Minibinder design against a Sphingobacterium 3'-5' exonuclease

The target was a 3'-5' exonuclease from Sphingobacterium, or possibly one domain of it. The binder was a helical protein of 72 residues.

Target sequence: MIKSHYMFLDTEASGEPVRWDVSSVDGSDWPYLVQISWVIYTLDGNEIKREKLYIDEQDFKSTSSALKIHKITDRFRQQNGFSRQEVLNRLLFDLQKYDPLLICHFLKFDLNLLKVELRRAKIDYDLNQIPAFCTMLATKYLAGTPHARPLHLSQLYAVLFYKSLQNYHDALCDTLATAECFFELFKSGYITEKTILDQIKERKIGYDHIKVVSK

Starting binder sequence: GKQELFDRLERLGNFADEQAAEQGLSLKDQAEYRQMLKEAREQLEGINEDQVPAMEIEIYRVAARIVLRFFG

Structure prediction before any mutation:
């Protein structure tokens, strides 16, 4: 086994990054964290802990398009959230405590956003040391075509479970749906330990490559 | 086993019919995904139990093709 725990994670942001194809994270090009969720499981699928947190900061507003997607008003997050520092410290505590494999649907987005947020909070932490896996990349050839056809989380959910994903774009609901998709694909053998290790070896996200020792 | 996979193909067909109604999919397009499901069912009928794991993956592929082509 690569790790003894899984952490599934999803974020909602104030907008879209200006440049996606740059190999390095540039804080001026990236939106702000609005909502984050993570859920920790044992390898056999038992949920240990879940978090759903909003960011209470005054230095940004969501764009109209982002607000339409996540529906989290600036007033709501300011009344119900925590500081950027507090939210990130809670995440880092759980990363250290559980030492997990990090799993996201569209990992590049979530990792880059978190790297920029750590810089904004002046927290010196290297997210590249965390082994991570992207369910979107893992399923880009699921249709069996010669060209990659990435599936949005809602599409992957429909493919695996034959039903519509409810509350799409709520970070906790999306985190739990990502976990359901991962466990289904792992149970069926479409995702294996080799699939995960290969993606970790091949990942180019603008940071150091991290190798995970198998066993 | 095989019966679970037949049940999955039935659920996929029901989901596709629901989505086709919601999105107003043409009768020609509906006939096309129904033909894809029919072919998958025929393939499933012809396998034995040790081929079930490979067929499960093929059913994911059929579902992904339908979702991307008709409901993407």
């Amino acid at each position: 086994m690569i790790k003894s725990h899984y952490m599934f994670l999803d974020t909602e942001a104030s907008g879209e990054p200006v440049r996606w194809d740059v190999s390095s994270v540039d804080g001026s090009d990236w939106p702000y964290l609005v909502q984050i969720s993570w859920v920790i499981y044992t390898l056999d699928g038992n949920e240990i802990k879940r978090e759903k947190l909003y960011i209470d900061e005054q230095d940004f507003k969501s764009t109209s398009s982002a607000l339409k997607i996540h529906k989290i008003t600036d007033r709501f997050r300011q009344q119900n959230g925590f500081s950027r520092q507090e939210v990130l410290n809670r995440l880092l505590f759980d990363l250290q405590k559980y030492d997990p494999l990090l799993i996201c649907h569209f990992l590049k987005f979530d990792l880059n956003l978190l790297k920029v947020e750590l810089r904004r909070a002046k927290i010196d932490y290297d997210l590249n040391q965390i082994p991570a896996f992207c369910t979107m990349l893992a399923t880009k050839y699921l249709a069996g075509t010669p060209h990659a056809r990435p599936l949005h989380l809602s599409q992957l959910y429909a493919v695996l479970f034959y039903k519509s994903l409810q509350n799409y774009h709520d970070a906790l609901c999306d985190t739990l749906a990502t976990a359901e998709c991962f466990f289904e694909l792992f149970k069926s053998g479409y995702i294996t330990e080799k699939t995960i290790l290969d993606q970790i070896k091949e990942r180019k996200i603008g940071y150091d490559h991290i190798k995970v020792v198998s066993k | 086993g095989k019966q679970e996979l037949f049940d999955r193909l039935e659920r996929l067909g029901n989901f596709a019919d629901e989505q086709a109604a919601e999105q107003g999919l043409s009768l020609k397009d509906q006939a096309e995904y129904r033909q894809m499901l029919k072919e998958a069912r025929e393939q499933l009928e012809g396998i034995n139990e040790d081929q079930v794991p490979a067929m499960e993956i093929e059913i994911y592929r059929v579902a992904a093709r339908i979702v991307l082509r008709f409901f993407g």

The site combined helical target residues, including Tyr141, Gln155, Ala158, Val159, Leu160, Glu184 and Ser188, with loop residues such as Leu142, Ala143, Tyr162 and Tyr190. The binder met it with helices 1 and 3. Below, residues numbered above 140 are the target's and the rest are the binder's. Each step was compared with the parent, the best design up to that point. All structures and effects on binding were computed rather than measured, and may be mistaken.

Step 1. R61W was far inferior to the parent by the score. Arg61, on helix 3, had hydrogen-bonded to the target backbone at Tyr141 and Leu142, whereas tryptophan only grazed those residues. Tyr60 gained packing on Tyr190, but Arg65 lost its hold on Ala143 and Leu68 left Arg149. A rigid ring probably could not reach the backbone as a long, flexible hydrogen-bond donor had.

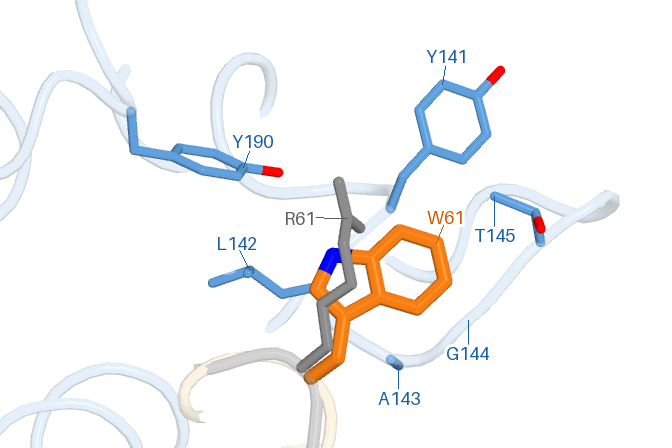
R61W beside the target's Tyr141, Leu142 and Ala143, with the old side chain gray, the new one orange and target residues blue. Here and below, any dashes link polar atoms that lie close in one sampled model; the text counts only contacts that most of the models share.

Step 2. With Y60R, A63K and L68M together, the modelled interface deteriorated sharply, and the binder could not be placed reliably. In the parent, Tyr60 lay against Leu142, Leu160, Leu185 and Ser188, Ala63 against Val159, and Leu68 against Arg149 and Leu151. Bringing positive charges onto a largely nonpolar surface was a plausible cause, though no change was isolated.

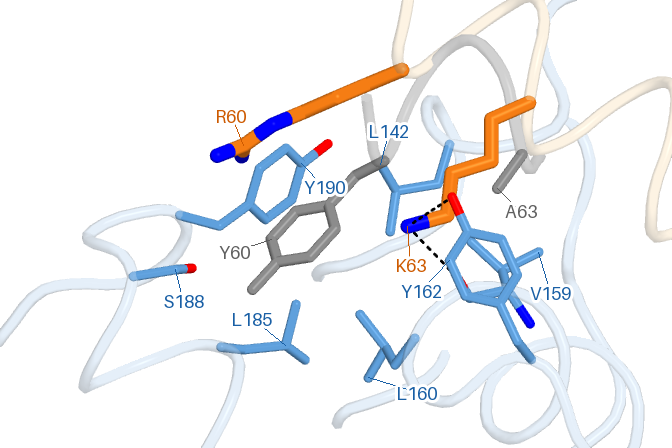
Y60R and A63K with the target's Leu142, Val159, Leu160 and Leu185.

Step 3. F15M was inferior by the score. Phe15, on helix 1, had covered Ala158, Tyr162 and Lys163; methionine no longer reached Lys163. Tyr60 also lost its packing on Leu142 and Leu185 and its hydrogen bond to Ser188. The broad ring may have seated the binder better than a slim, flexible chain could.

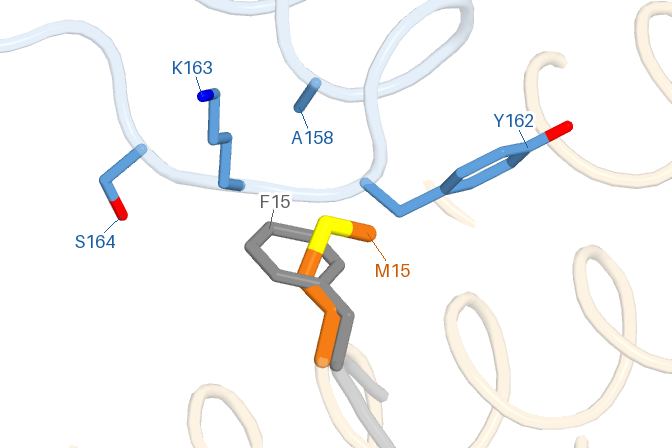
F15M with the target's Ala158, Tyr162 and Lys163.

Step 4. Combining F15Y, I57M and A64V made the modelled interface deteriorate greatly. Tyr15 kept the partners of phenylalanine, Met57 touched Ser188 as well as Tyr190, and Val64 added Leu151 to alanine's contacts. However, Tyr60 lost its hydrogen bond to Glu184, and Arg65 came away from Ala143. The extra bulk may have displaced helix 3, but this step alone could not show which change mattered.

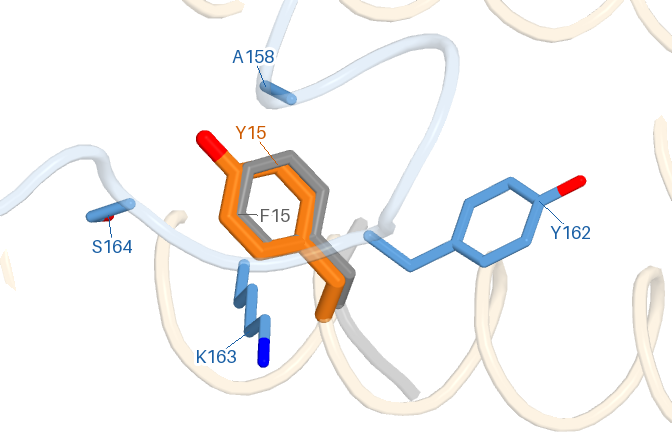
F15Y with the target's Ala158, Tyr162 and Lys163.

Step 5. R11A, Y60N and R65W gave a design far inferior by the score, with no dependable binding position. The changes removed the arginine lying on Tyr162, the ring resting among the target's leucines, and the arginine bonded to the backbone of Ala143. Small, polar asparagine seemed a poor replacement for that ring, although any of these losses could have contributed.

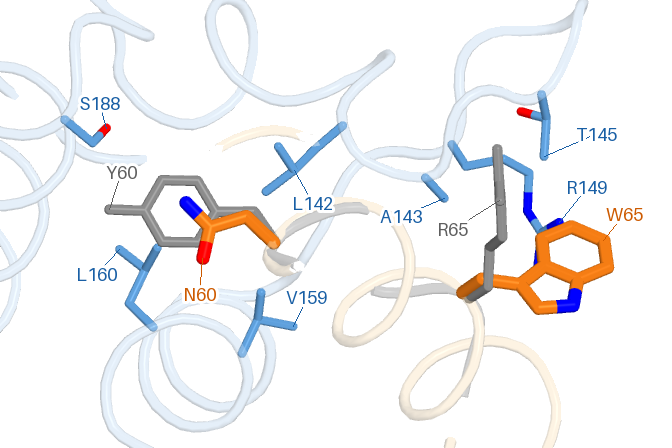
Y60N and R65W with the target's Leu142, Ala143, Leu160 and Ser188.

Step 6. Under I57K, A63M and R65W, the modelled interface deteriorated severely, and the binder's placement was uncertain. Ile57 had rested on Tyr190, Ala63 on Val159 and Arg65 on Ala143. Added charge at 57, crowding at 63 and the loss of arginine at 65 were all possible causes that could not be separated.

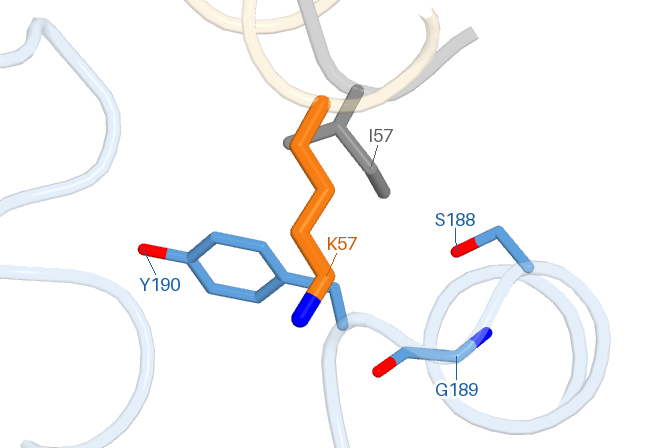
I57K with the target's Ser188, Gly189 and Tyr190, the variant laid onto the parent's pose.

Step 7. The set L12V, I59L and R61H was inferior by the score. Val12 still lay on Tyr162, while Leu59 lost isoleucine's faint contact with it. His61 packed on Leu142 and bonded to its backbone but made no bond to Tyr141, and Tyr60 picked up Tyr190. Histidine's shorter reach may explain the decline, though the other changes could share responsibility.

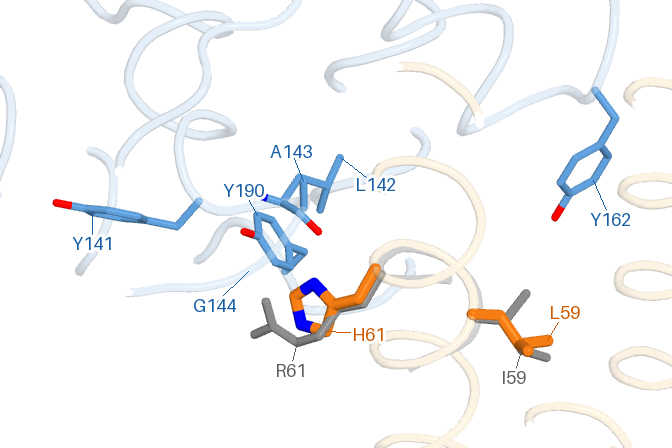
R61H and I59L with the target's Tyr141, Leu142 and Tyr162.

Step 8. With V67I the modelled interface improved, and this design became the parent. Val67, near the end of helix 3, had packed on Gln155 and Val159. Isoleucine kept those contacts and also reached Ala158. Its extra carbon probably filled a small nonpolar gap while preserving valine's branched shape.

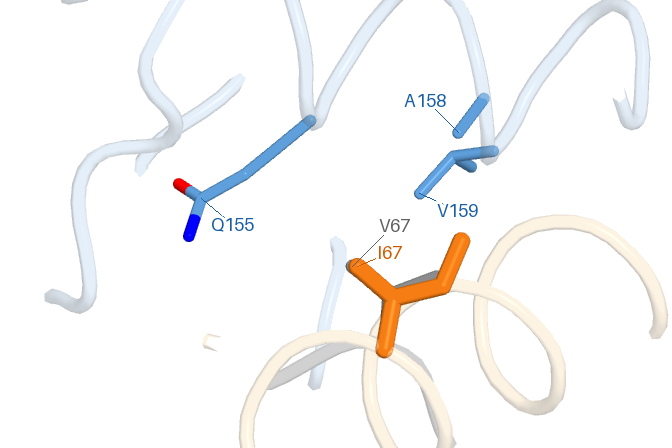
V67I with the target's Gln155, Ala158 and Val159.

Step 9. By the score, A63L was far inferior. Leucine kept alanine's contact with Val159 and added Tyr162. Tyr60, however, shifted onto Val159 and away from Leu142 and Leu185, and the salt bridge from Arg8 to Glu184 broke. Position 63 apparently had little spare room, which would also fit the lysine and methionine variants in steps 2 and 6.

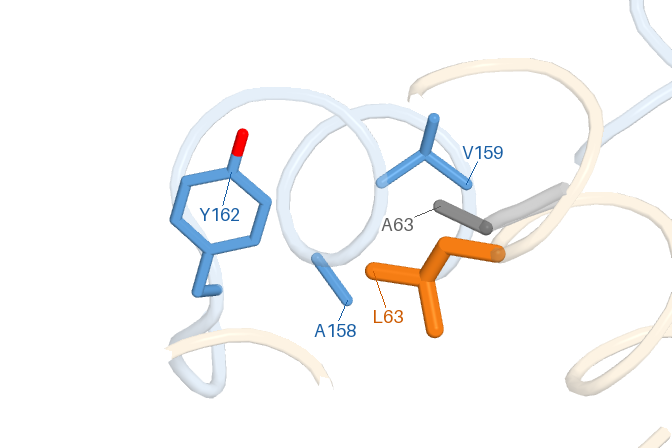
A63L with the target's Ala158, Val159 and Tyr162.

Step 10. Q19E, L27E and Y60F together improved the modelled interface greatly, and all were carried into the new parent. Position 19, on helix 1, only brushed Ser164 before and after, and position 27, on helix 2, stayed clear of the target. Phe60 kept tyrosine's packing on Leu142, Leu160 and Ser188, but lost Leu185 and the hydrogen bonds to Glu184 and Ser188. Arg61 traded packing on Ala143 for a renewed bond to the Tyr141 backbone. The leucine-lined patch may have preferred a ring with no hydroxyl to bury, but the glutamates also made the binder more negative, so no single change could be credited.

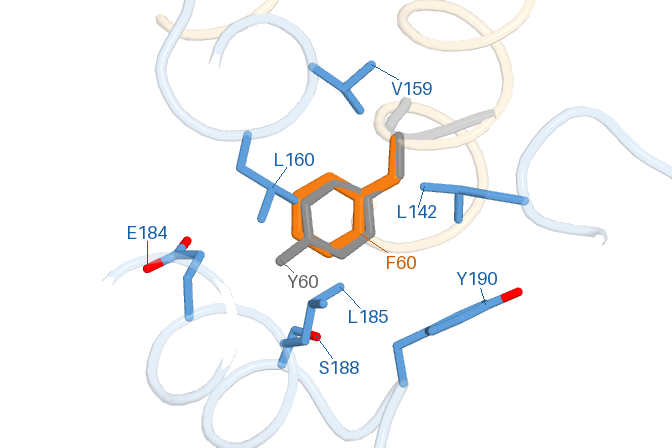
Y60F with the target's Leu142, Leu160, Glu184, Leu185 and Ser188.

Step 11. E56K was about level with the parent by the score and was not kept. Glu56, on helix 3, had sat near the like-charged Glu184. Lysine formed a salt bridge there and still packed on Ser188, while Arg8 gained a hydrogen bond to Tyr162. These favorable-looking contacts did not explain the flat result, though surrounding water can make a charge pair worth little.

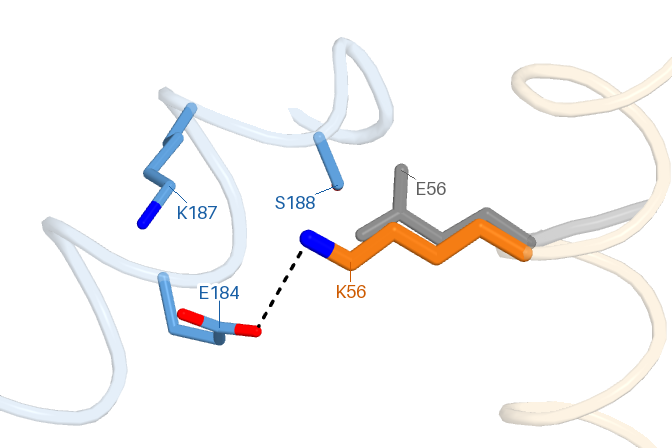
E56K with the target's Glu184, Lys187 and Ser188.

Step 12. G72Q left the modelled interface essentially as good as before, and the parent stayed. Gly72, the binder's last residue, had only skimmed Gln155, and glutamine found no lasting partner. This terminal position probably contributed little with either residue.

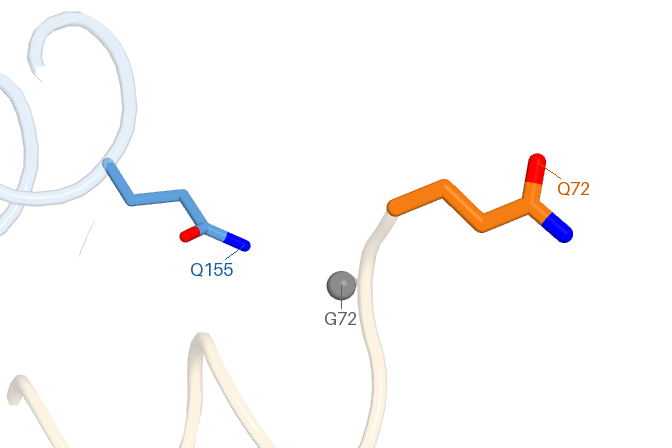
G72Q with the target's Gln155.

Step 13. The score hardly moved with A21D, Q23K and M55F, which were not carried forward. Positions 21 and 23 on helix 1 and position 55 on helix 3 made no sustained contact with the target before or after. That likely explained why new charges and a new ring were tolerated.

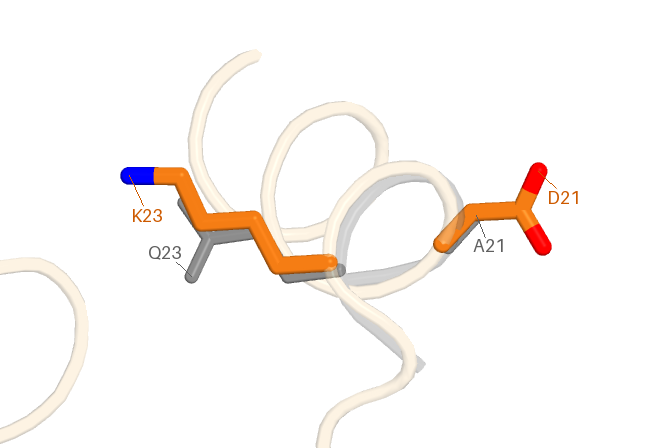
A21D and Q23K, with no target residue close enough to be drawn.

Step 14. A64V caused the modelled interface to deteriorate markedly. Ala64 had fitted against Leu142, Ala143 and Val159, and valine again added Leu151. Meanwhile Arg61 lost its bond to the Tyr141 backbone and Ile67 left Gln155. The branched side chain probably wedged helix 3 away from the target, and may have done the same in step 4.

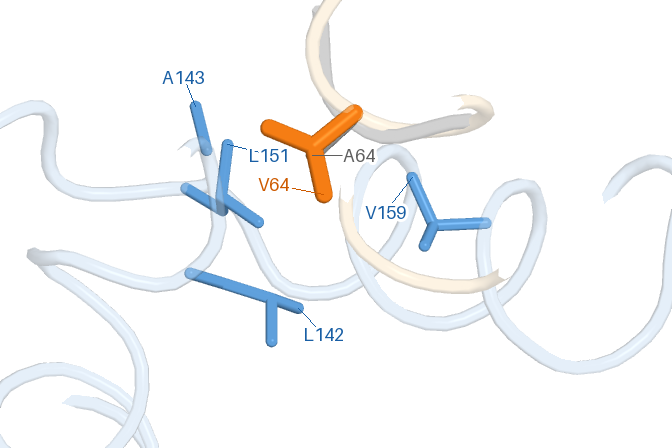
A64V with the target's Leu142, Ala143, Leu151 and Val159.

Step 15. R61P proved far inferior by the score. Arginine's bonds to the Tyr141 and Leu142 backbone gave way to glancing contacts with Leu142, Ala143 and Gly144. Phe60 gained Tyr190, while Glu56 moved away from Glu184 and Ser188. Proline cannot donate hydrogen bonds and tends to distort a helix. As with tryptophan and histidine, the loss of arginine's reach to the backbone was a likely cause.

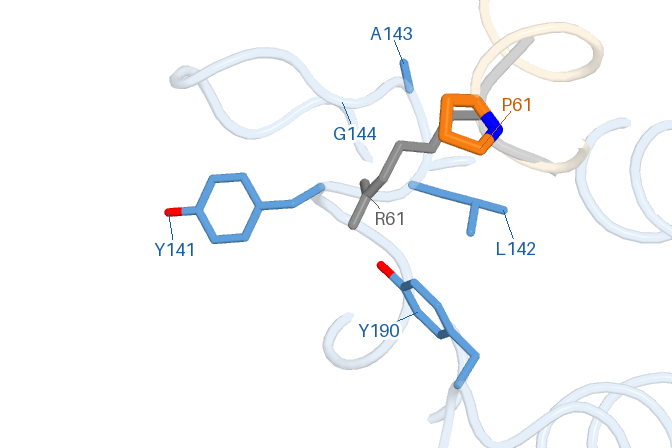
R61P with the target's Tyr141, Leu142, Ala143 and Gly144.

The best design overall came from step 10 and carried Q19E, L27E, Y60F and V67I. It was far superior to the starting design by the score, and its interface was predicted with confidence.

Final binder sequence: GKQELFDRLERLGNFADEEAAEQGLSEKDQAEYRQMLKEAREQLEGINEDQVPAMEIEIFRVAARIILRFFG

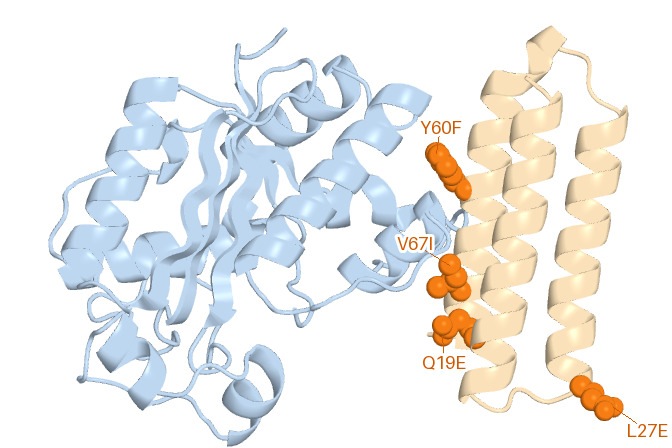
The final complex, with the target pale blue, the binder pale orange and the side chains that differ from the start as orange spheres.

The predictions favored a closely seated helix 3 with a mostly nonpolar face. It carried phenylalanine at 60 against the target's Leu142 and Leu160, alanine at 63 and 64 where it passed Val159, and isoleucine at 67 reaching Ala158. Arginine was preferred at 61, bonded to the backbone of Tyr141 and Leu142. On helix 1, Phe15 was favored over methionine, and it joined Arg8, Arg11 and Leu12 around Tyr162, with Arg8 also paired to Glu184. Ile57, Arg65 and Leu68 completed the interface, though they were never varied alone.

The predictions argued against enlarging 63 or 64 and against replacing Arg61. Less directly, they disfavored arginine or asparagine in place of the ring at 60. Reversing the charge at 56, or altering 21, 23, 55 and 72, offered no computed gain. Added packing paid off when it left the neighboring contacts in place.